# Nanobody design against a Microbacterium HIT family protein

The target was a histidine triad (HIT) family protein from Microbacterium. The site comprised loops and strands near its N-terminus, an arginine-bearing loop and one face of a C-terminal helix.

Target sequence: MCADAHLPENEHSTLFATTATSYVRLARNQEHPGYCLVILREHVTDMTSLNPDHLARFWADVQLAGRAIGEAFHPKKVDYLVMGHRMPHLHCHLLPQHANDDPHRNVNIADGPTYLVPDAFDDAVAALTRAWASATATS

Starting nanobody (VHH): QVQLQESGGGLVQPGGSLRLSCAASGSSISNYLMGWYRQPPGKQREWVATIDADGITFYADSVKGRFAISRDNAKNTVYLQMNDLKPEDTAVYYCNAFRGGRHSWGQGTQVTVSS

A model of the two together, with the target as the first chain:
């Protein structure tokens, strides 16, 4: 996952945006439609070792990804989760909660998996690419 | 829509060198993830090297230390310098541009490493 974060596609996700700081990817598992990852380009496992400006740029990228998800998928809310148990490389999961979801049940990265048919997945990537461009223009 | 044209392939002896070029037209490549892939005889296409918009490079283990990818955005061109060529490097080499979930591929250029 860390070594593959720069590639167009890997087993887990497809790239739709890159910044100076982060890779932004759509997960193949779409149990929660719009589930994305923001992955720090630099291999860092401890968030506290980043200087404040670098950390701020990472979270700005997460914010932009959240805006892109909002425009492309229209979720009720996005949950932001930073873990590192199995993949210690710094990354944030953006897990959308939708109108049909039970508001009293936590969204979980282990939910599913649900895979879109290839055309629908590709359409989602294209939509996020456009939404990302729009979000960066208004920043 | 970017259009890609590879050149520079050919026949070379083991240990030799070649430089592949990928000329792009129709769009600037400055925002694209650019890469080289290859298809050995009778095998599936495999990834060789990638260079992102910021110039950061990545290589498959089988070519690391021998191949170097570079880009010249002013010339809208990507290069693959291949050194210390081996028979297992024999393949059709394809240039790839990736953005927005979409791949653009060149027609490929044949590289044959043979005594």
């Amino acid at each position: 996952m860390c070594a593959d974060a720069h590639l167009p596609e890997n087993e887990h996700s497809t790239l739709f945006a890159t910044t100076a700081t982060s890779y932004v990817r759509l997960a193949r598992n779409q149990e929660h439609p719009g589930y994305c990852l923001v992955i720090l380009r630099e291999h860092v496992t401890d968030m506290t070792s980043l200087n404040p400006d670098h950390l701020a740029r990472f979270w700005a990228d997460v914010q932009l990804a959240g805006r892109a998800i909002g425009e492309a998928f229209h979720p009720k809310k996005v949950d932001y989760l930073v873990m590192g148990h199995r993949m210690p490389h710094l990354h944030c999961h953006l897990l959308p909660q939708h109108a049909n979801d039970d508001p009293h049940r936590n969204v979980n990265i282990a939910d599913g998996p649900t895979y879109l048919v290839p055309d629908a997945f590709d359409d989602a990537v294209a939509a996020l690419t456009r939404a990302w461009a729009s979000a960066t223009a208004t920043s | 829509q970017v259009q890609l044209q590879e050149s520079g392939g050919g026949l070379v002896q083991p240990g030799g060198s070649l430089r592949l070029s990928c000329a792009a037209s129709g769009s600037s490549i400055s925002n694209y993830l650019m890469g080289w892939y290859r298809q050995p005889p009778g095998k599936q296409r495999e990834w060789v090297a990638t260079i992102d918009a910021d110039g950061i490079t990545f290589y498959a283990d089988s070519v690391k230390g021998r191949f170097a990818i570079s880009r010249d955005n002013a010339k809208n061109t990507v290069y693959l310098q291949m050194n210390d060529l081996k028979p297992e490097d024999t393949a059709v080499y394809y240039c790839n541009a990736f953005r927005g979930g979409r791949h653009s591929w060149g027609q490929g250029t044949q590289v044959t490493v043979s005594s």

All structures and binding effects described here, however reasonable they look, were computed rather than measured. Numbering is sequential along each chain and follows no antibody scheme. Each design was made from the running best, initially the starting nanobody, and its mutations were carried forward only where stated.

## The N-terminal loop and the arginine loop

At the start, binder Leu33, Trp47, Phe58, Phe98 and His103 lay along the target loop from His6 to Glu9. Binder Asp52 and Asp54 both formed salt bridges with target Arg41.

Phe58→Leu/Gly100→Tyr was inferior to the starting nanobody by the score. Binder Phe58 in CDR2 had rested against target His6, while Gly100 in CDR3 had grazed Val125, Ala126 and Thr129 of the target helix. The variant could not be placed reliably, and neither mutation could be singled out.

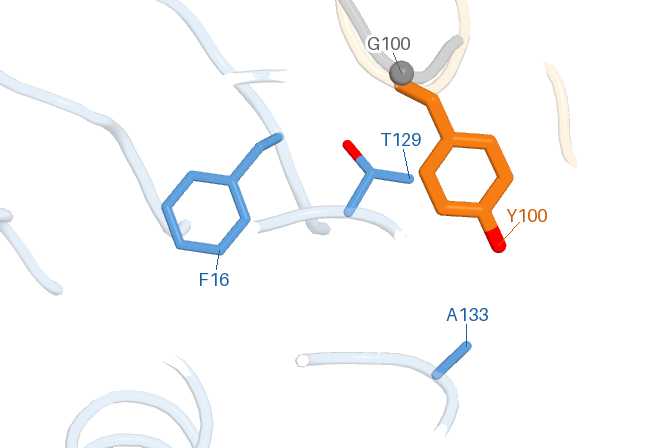
Gly100→Tyr laid onto the earlier pose, with the old residue gray, the new side chain orange and target Phe16, Thr129 and Ala133 blue. The close-ups each come from a single predicted structure, whose polar contacts are dashed; only those that persist from model to model count as bonds in the text.

Asp52→Ser/His103→Gln was predicted to be damaging. Binder Asp52 in CDR2 had paired with target Arg41, and His103 in CDR3 had touched target Pro8 and hydrogen-bonded to Glu9. No dependable pose emerged. Serine cannot form a salt bridge, which may have mattered, but the histidine's loss could also have contributed.

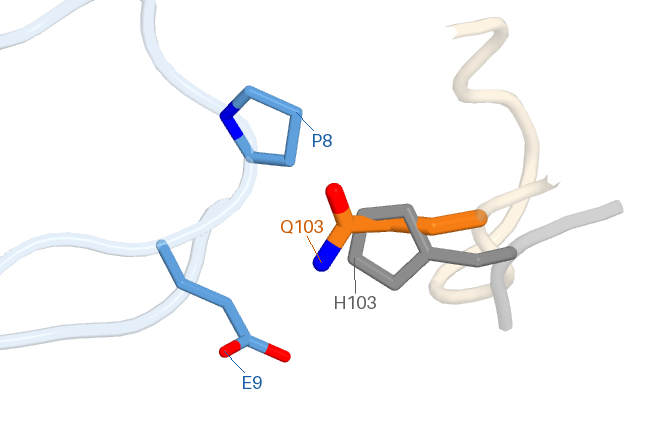
His103→Gln beside target Pro8 and Glu9.

Phe58→Asn was far superior by the score and became the running best. Asparagine still lay against target His6, and two other binder residues gained contacts: Ile56 with target Arg41, and Arg99 with target Thr129. A small, neutral amide may have let the nanobody settle more closely than the bulky ring had allowed.

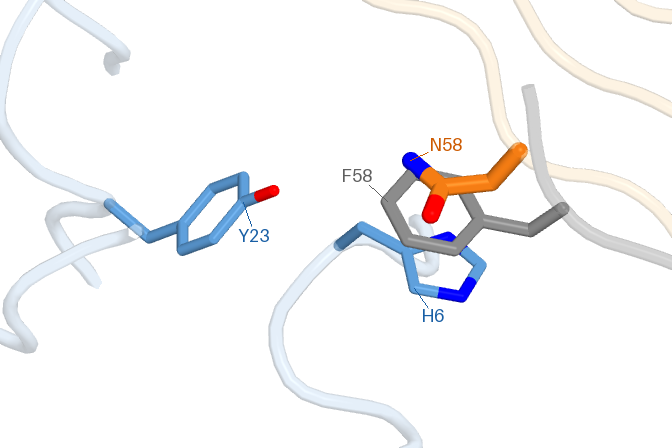
Phe58→Asn with target His6 and Tyr23.

## CDR3 between the target's loop and helix

Ile56→Val/Phe98→Ser was predicted to be severely damaging. Binder Ile56 had leaned on target Arg41, and Phe98 had covered target Pro8 and Leu15. The new contacts were uncertain. Both mutations removed nonpolar surface, so poorer packing was a plausible cause.

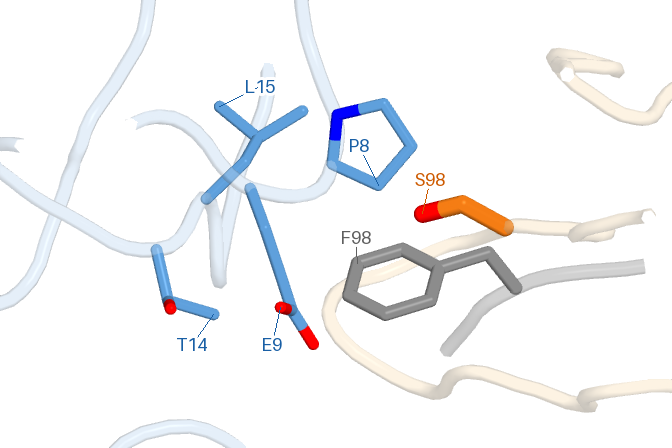
Phe98→Ser with target Pro8, Glu9, Thr14 and Leu15.

By the score, Gly101→Met was far inferior to the running best. This CDR3 glycine had only brushed target Val125, and the methionine variant had no trustworthy pose. There may have been too little room for a long side chain, or the loop may have needed glycine's backbone flexibility.

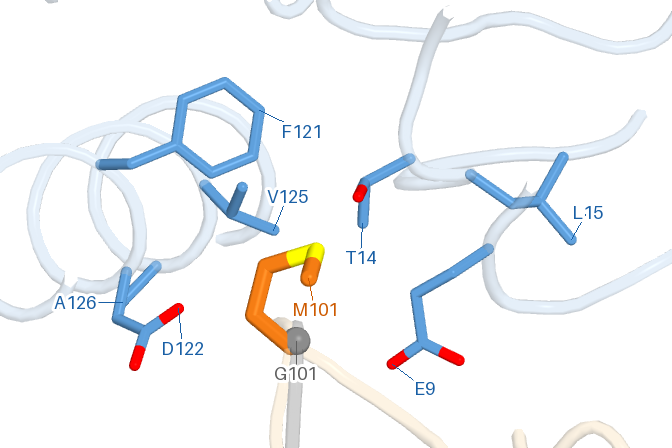
Gly101→Met laid onto the earlier pose, among target Glu9, Thr14, Leu15, Phe121, Asp122, Val125 and Ala126.

Made alone, Phe98→Val was predicted to be highly damaging. The model no longer settled on a binding position. Valine is hydrophobic but short, and probably could not span target Pro8 and Leu15 as the phenyl ring had.

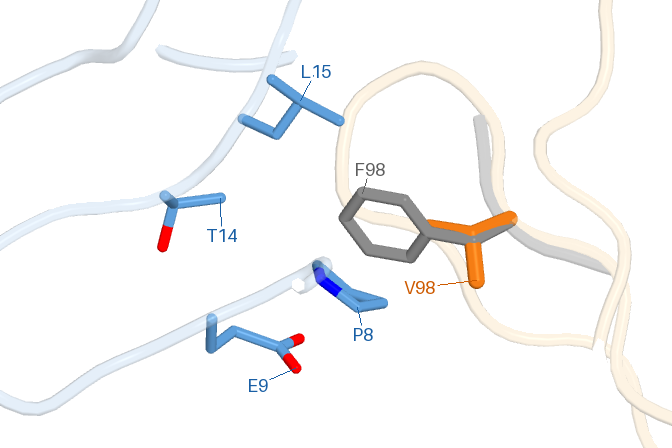
Phe98→Val laid onto the earlier pose, near target Pro8, Glu9, Thr14 and Leu15.

## The CDRs across the N-terminal loops and strands

Asn31→Leu/Thr50→Ser was predicted to be advantageous, and both mutations entered the running best. Binder position 31 in CDR1 had no persistent target contact before or after, and position 50 in CDR2 only skimmed target His6 in either form. A salt bridge from binder Arg102 to target Asp122 was lost. The contacts did not explain the gain.

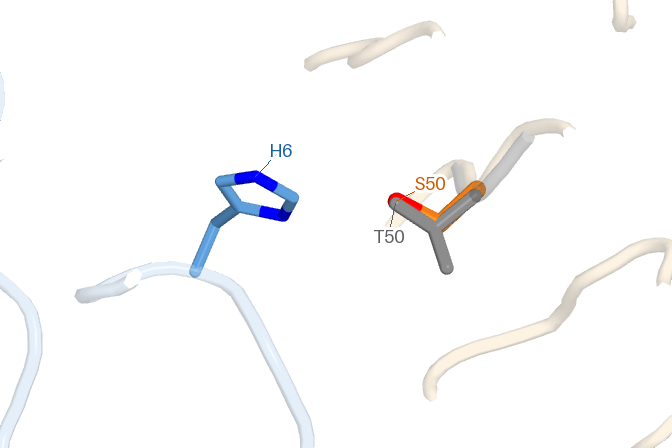
Thr50→Ser next to target His6.

The design with Asp54→Gly/Phe98→Tyr was inferior by the score. Binder Asp54 had hydrogen-bonded to target Thr18, touched Thr19 and paired with Arg41, and glycine kept none of this. Binder Tyr98 retained the packing against target Pro8 and Leu15 and added a hydrogen bond to the Leu15 backbone. The losses at position 54 offered one explanation, although the mutations were not tested separately.

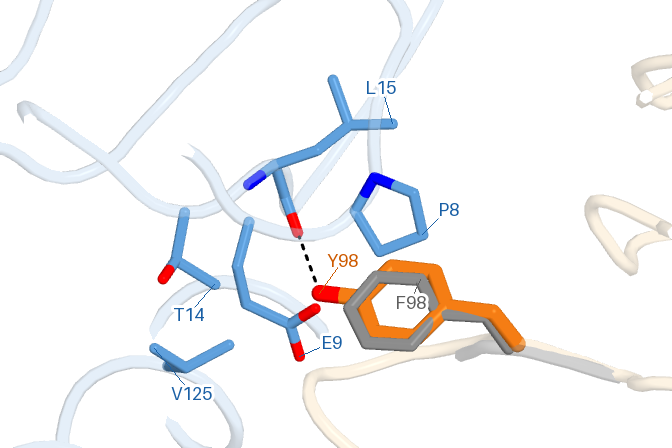
Phe98→Tyr with target Pro8, Glu9, Thr14, Leu15 and Val125.

Leu33→Phe/Gly100→Arg came out far inferior by the score. Binder Leu33 in CDR1 had sat against target Pro8, with Gly100 just reaching the target helix. The variant's placement was unreliable. Both mutations added bulk, and either could have crowded the interface.

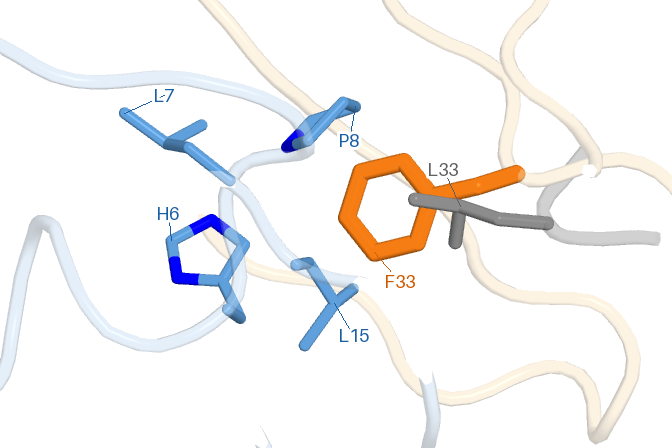
Leu33→Phe near target His6, Leu7, Pro8 and Leu15.

A pair of tyrosines, Leu33→Tyr/Ile56→Tyr, was predicted to be damaging. Where leucine had met target Pro8, binder Tyr33 also reached His6 and Leu15, hydrogen-bonding to the side chain and backbone of His6. Binder Tyr56 kept the contact with target Arg41, touched Ala20 and hydrogen-bonded to its backbone. The richer contacts did not account for the decline, though burying polar groups can cost more than their hydrogen bonds repay.

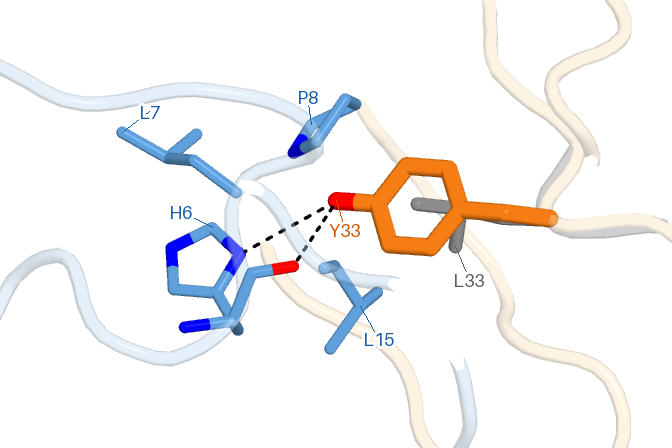
Leu33→Tyr near target His6, Leu7, Pro8 and Leu15.

## CDR2 around target His6, Thr18 and Arg41

Asn58→Asp was far inferior by the score. Aspartate stayed against target His6 and gained a hydrogen bond to target Tyr23, but binder Asp54 lost its contacts with target Thr18 and Thr19. Since aspartate and asparagine are nearly the same shape, the likely problem was the added charge, perhaps unsettling a loop that already carried Asp52 and Asp54.

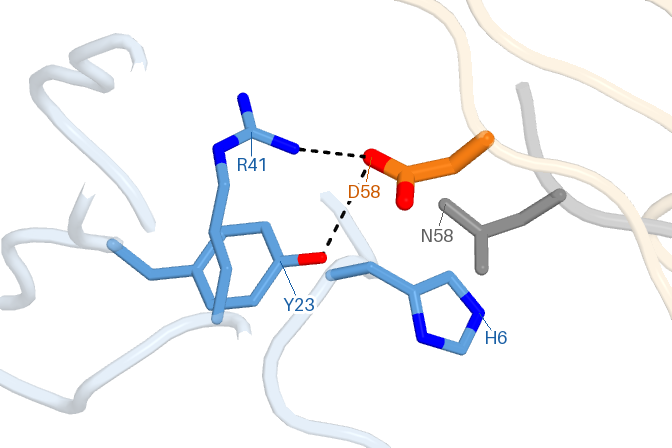
Asn58→Asp with target His6, Tyr23 and Arg41.

Predicted to be advantageous, Asp54→Gln was carried into the running best. The salt bridge to target Arg41 became a hydrogen bond. Glutamine preserved the hydrogen bond to target Thr18 and the packing against Thr19, and added a hydrogen bond to the Thr18 backbone. Its longer, neutral side chain both donates and accepts hydrogen bonds, which may have suited this polar patch while binder Asp52 still balanced the arginine's charge.

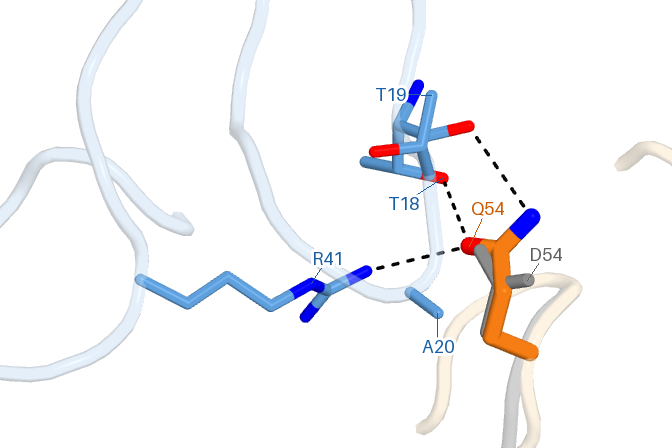
Asp54→Gln with target Thr18, Thr19, Ala20 and Arg41.

## The helix face and neighboring loops

Gly100→Ser was predicted to be tolerated, scoring about level with the running best, and was not kept. Glycine had lightly touched target Asp122, Val125, Ala126 and Thr129, whereas serine packed against Thr129. A small side chain apparently fitted without adding much.

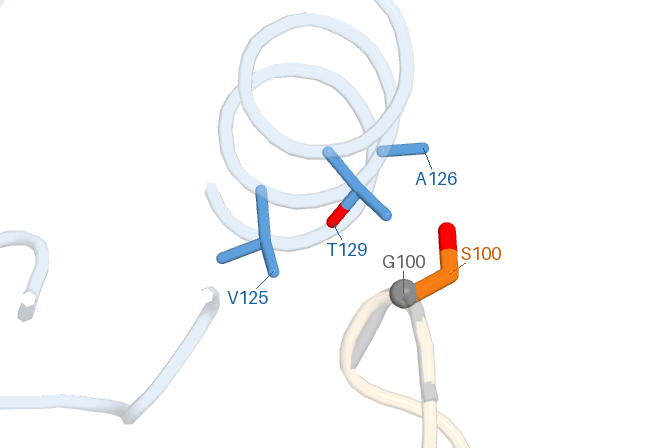
Gly100→Ser facing target Val125, Ala126 and Thr129.

Phe98→His was predicted to be strongly damaging. No convincing pose was found. Histidine is aromatic but smaller and more polar than phenylalanine, and was probably a poor match for the nonpolar surface of target Pro8 and Leu15.

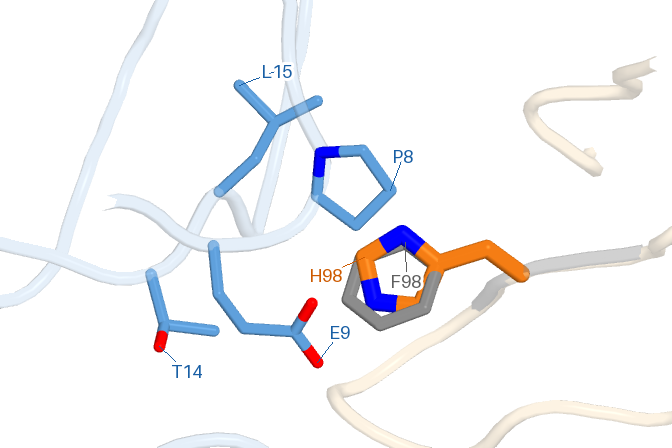
Phe98→His laid onto the earlier pose, beside target Pro8, Glu9, Thr14 and Leu15.

With Asn58→Gln/Gly100→Asn, the design was inferior by the score. Binder Gln58 still met target His6, and Asn100 turned glycine's glancing contact into packing against target Ala126 and Thr129. These contacts gave no clear reason for the loss, though either larger side chain may have fitted less comfortably.

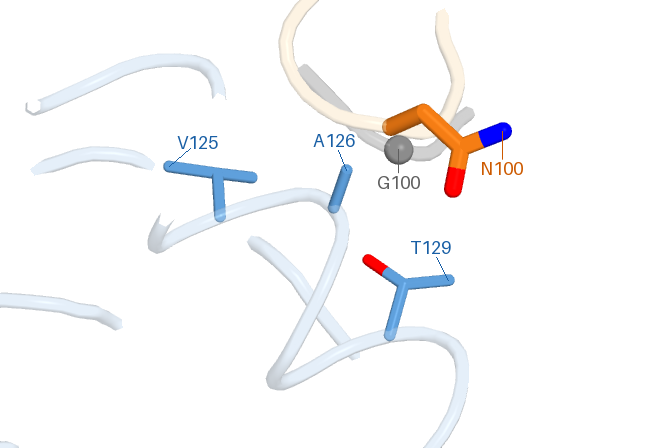
Gly100→Asn facing target Val125, Ala126 and Thr129.

Ile56→Tyr alone was about equal by the score, leaving the running best unchanged. Tyrosine lay against target Arg41 as isoleucine had, and added a hydrogen bond to the backbone of target Ala20. This hinted that binder Tyr33 had been the liability in the earlier tyrosine pair, although position 54 had changed in between.

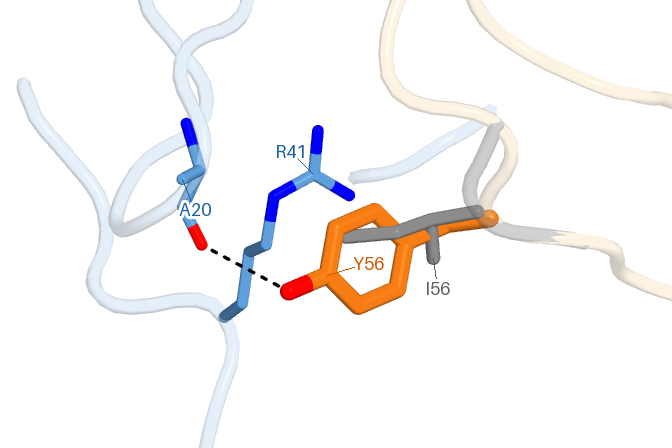
Ile56→Tyr with target Ala20 and Arg41.

## The whole interface

The best design overall carried Asn31→Leu/Thr50→Ser/Asp54→Gln/Phe58→Asn. It was far superior to the start by the score, and its interface was predicted with confidence.

Final sequence: QVQLQESGGGLVQPGGSLRLSCAASGSSISLYLMGWYRQPPGKQREWVASIDAQGITNYADSVKGRFAISRDNAKNTVYLQMNDLKPEDTAVYYCNAFRGGRHSWGQGTQVTVSS

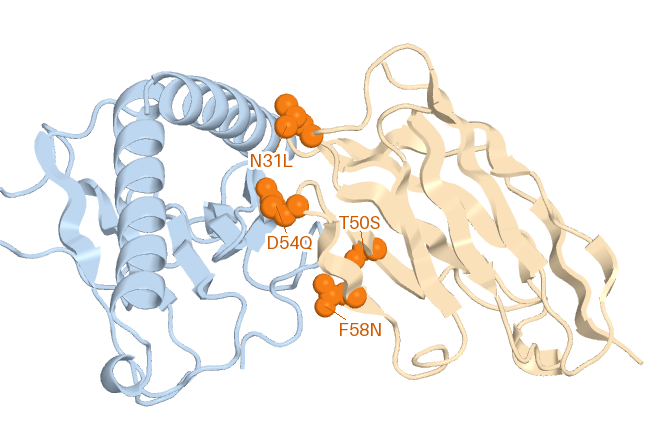
The final complex, with the target pale blue, the binder pale orange and the side chains that differ from the start as orange spheres.

Along the target's N-terminal loop, the predictions favored a large nonpolar ring, binder Phe98, over target Pro8 and Leu15, and a small neutral amide, Asn58, against target His6. Around them, binder Leu33 met target Pro8, His103 hydrogen-bonded to target Glu9, and the untested framework residue Trp47 covered target His6 and Leu7.

At target Arg41, the favored arrangement was a negative charge from binder Asp52, packing from isoleucine or tyrosine at 56, and a Gln54 amide that also reached target Thr18. At the helix, binder Arg99 lay against target Thr129, with glycine or serine at 100 and glycine at 101.

The predictions argued against short or polar replacements for binder Phe98, negative charge at 58 and a long side chain at 101. Larger residues at 33 and 100 also appeared unfavorable, though only in paired mutations. An extra hydrogen bond did not by itself mean better predicted binding.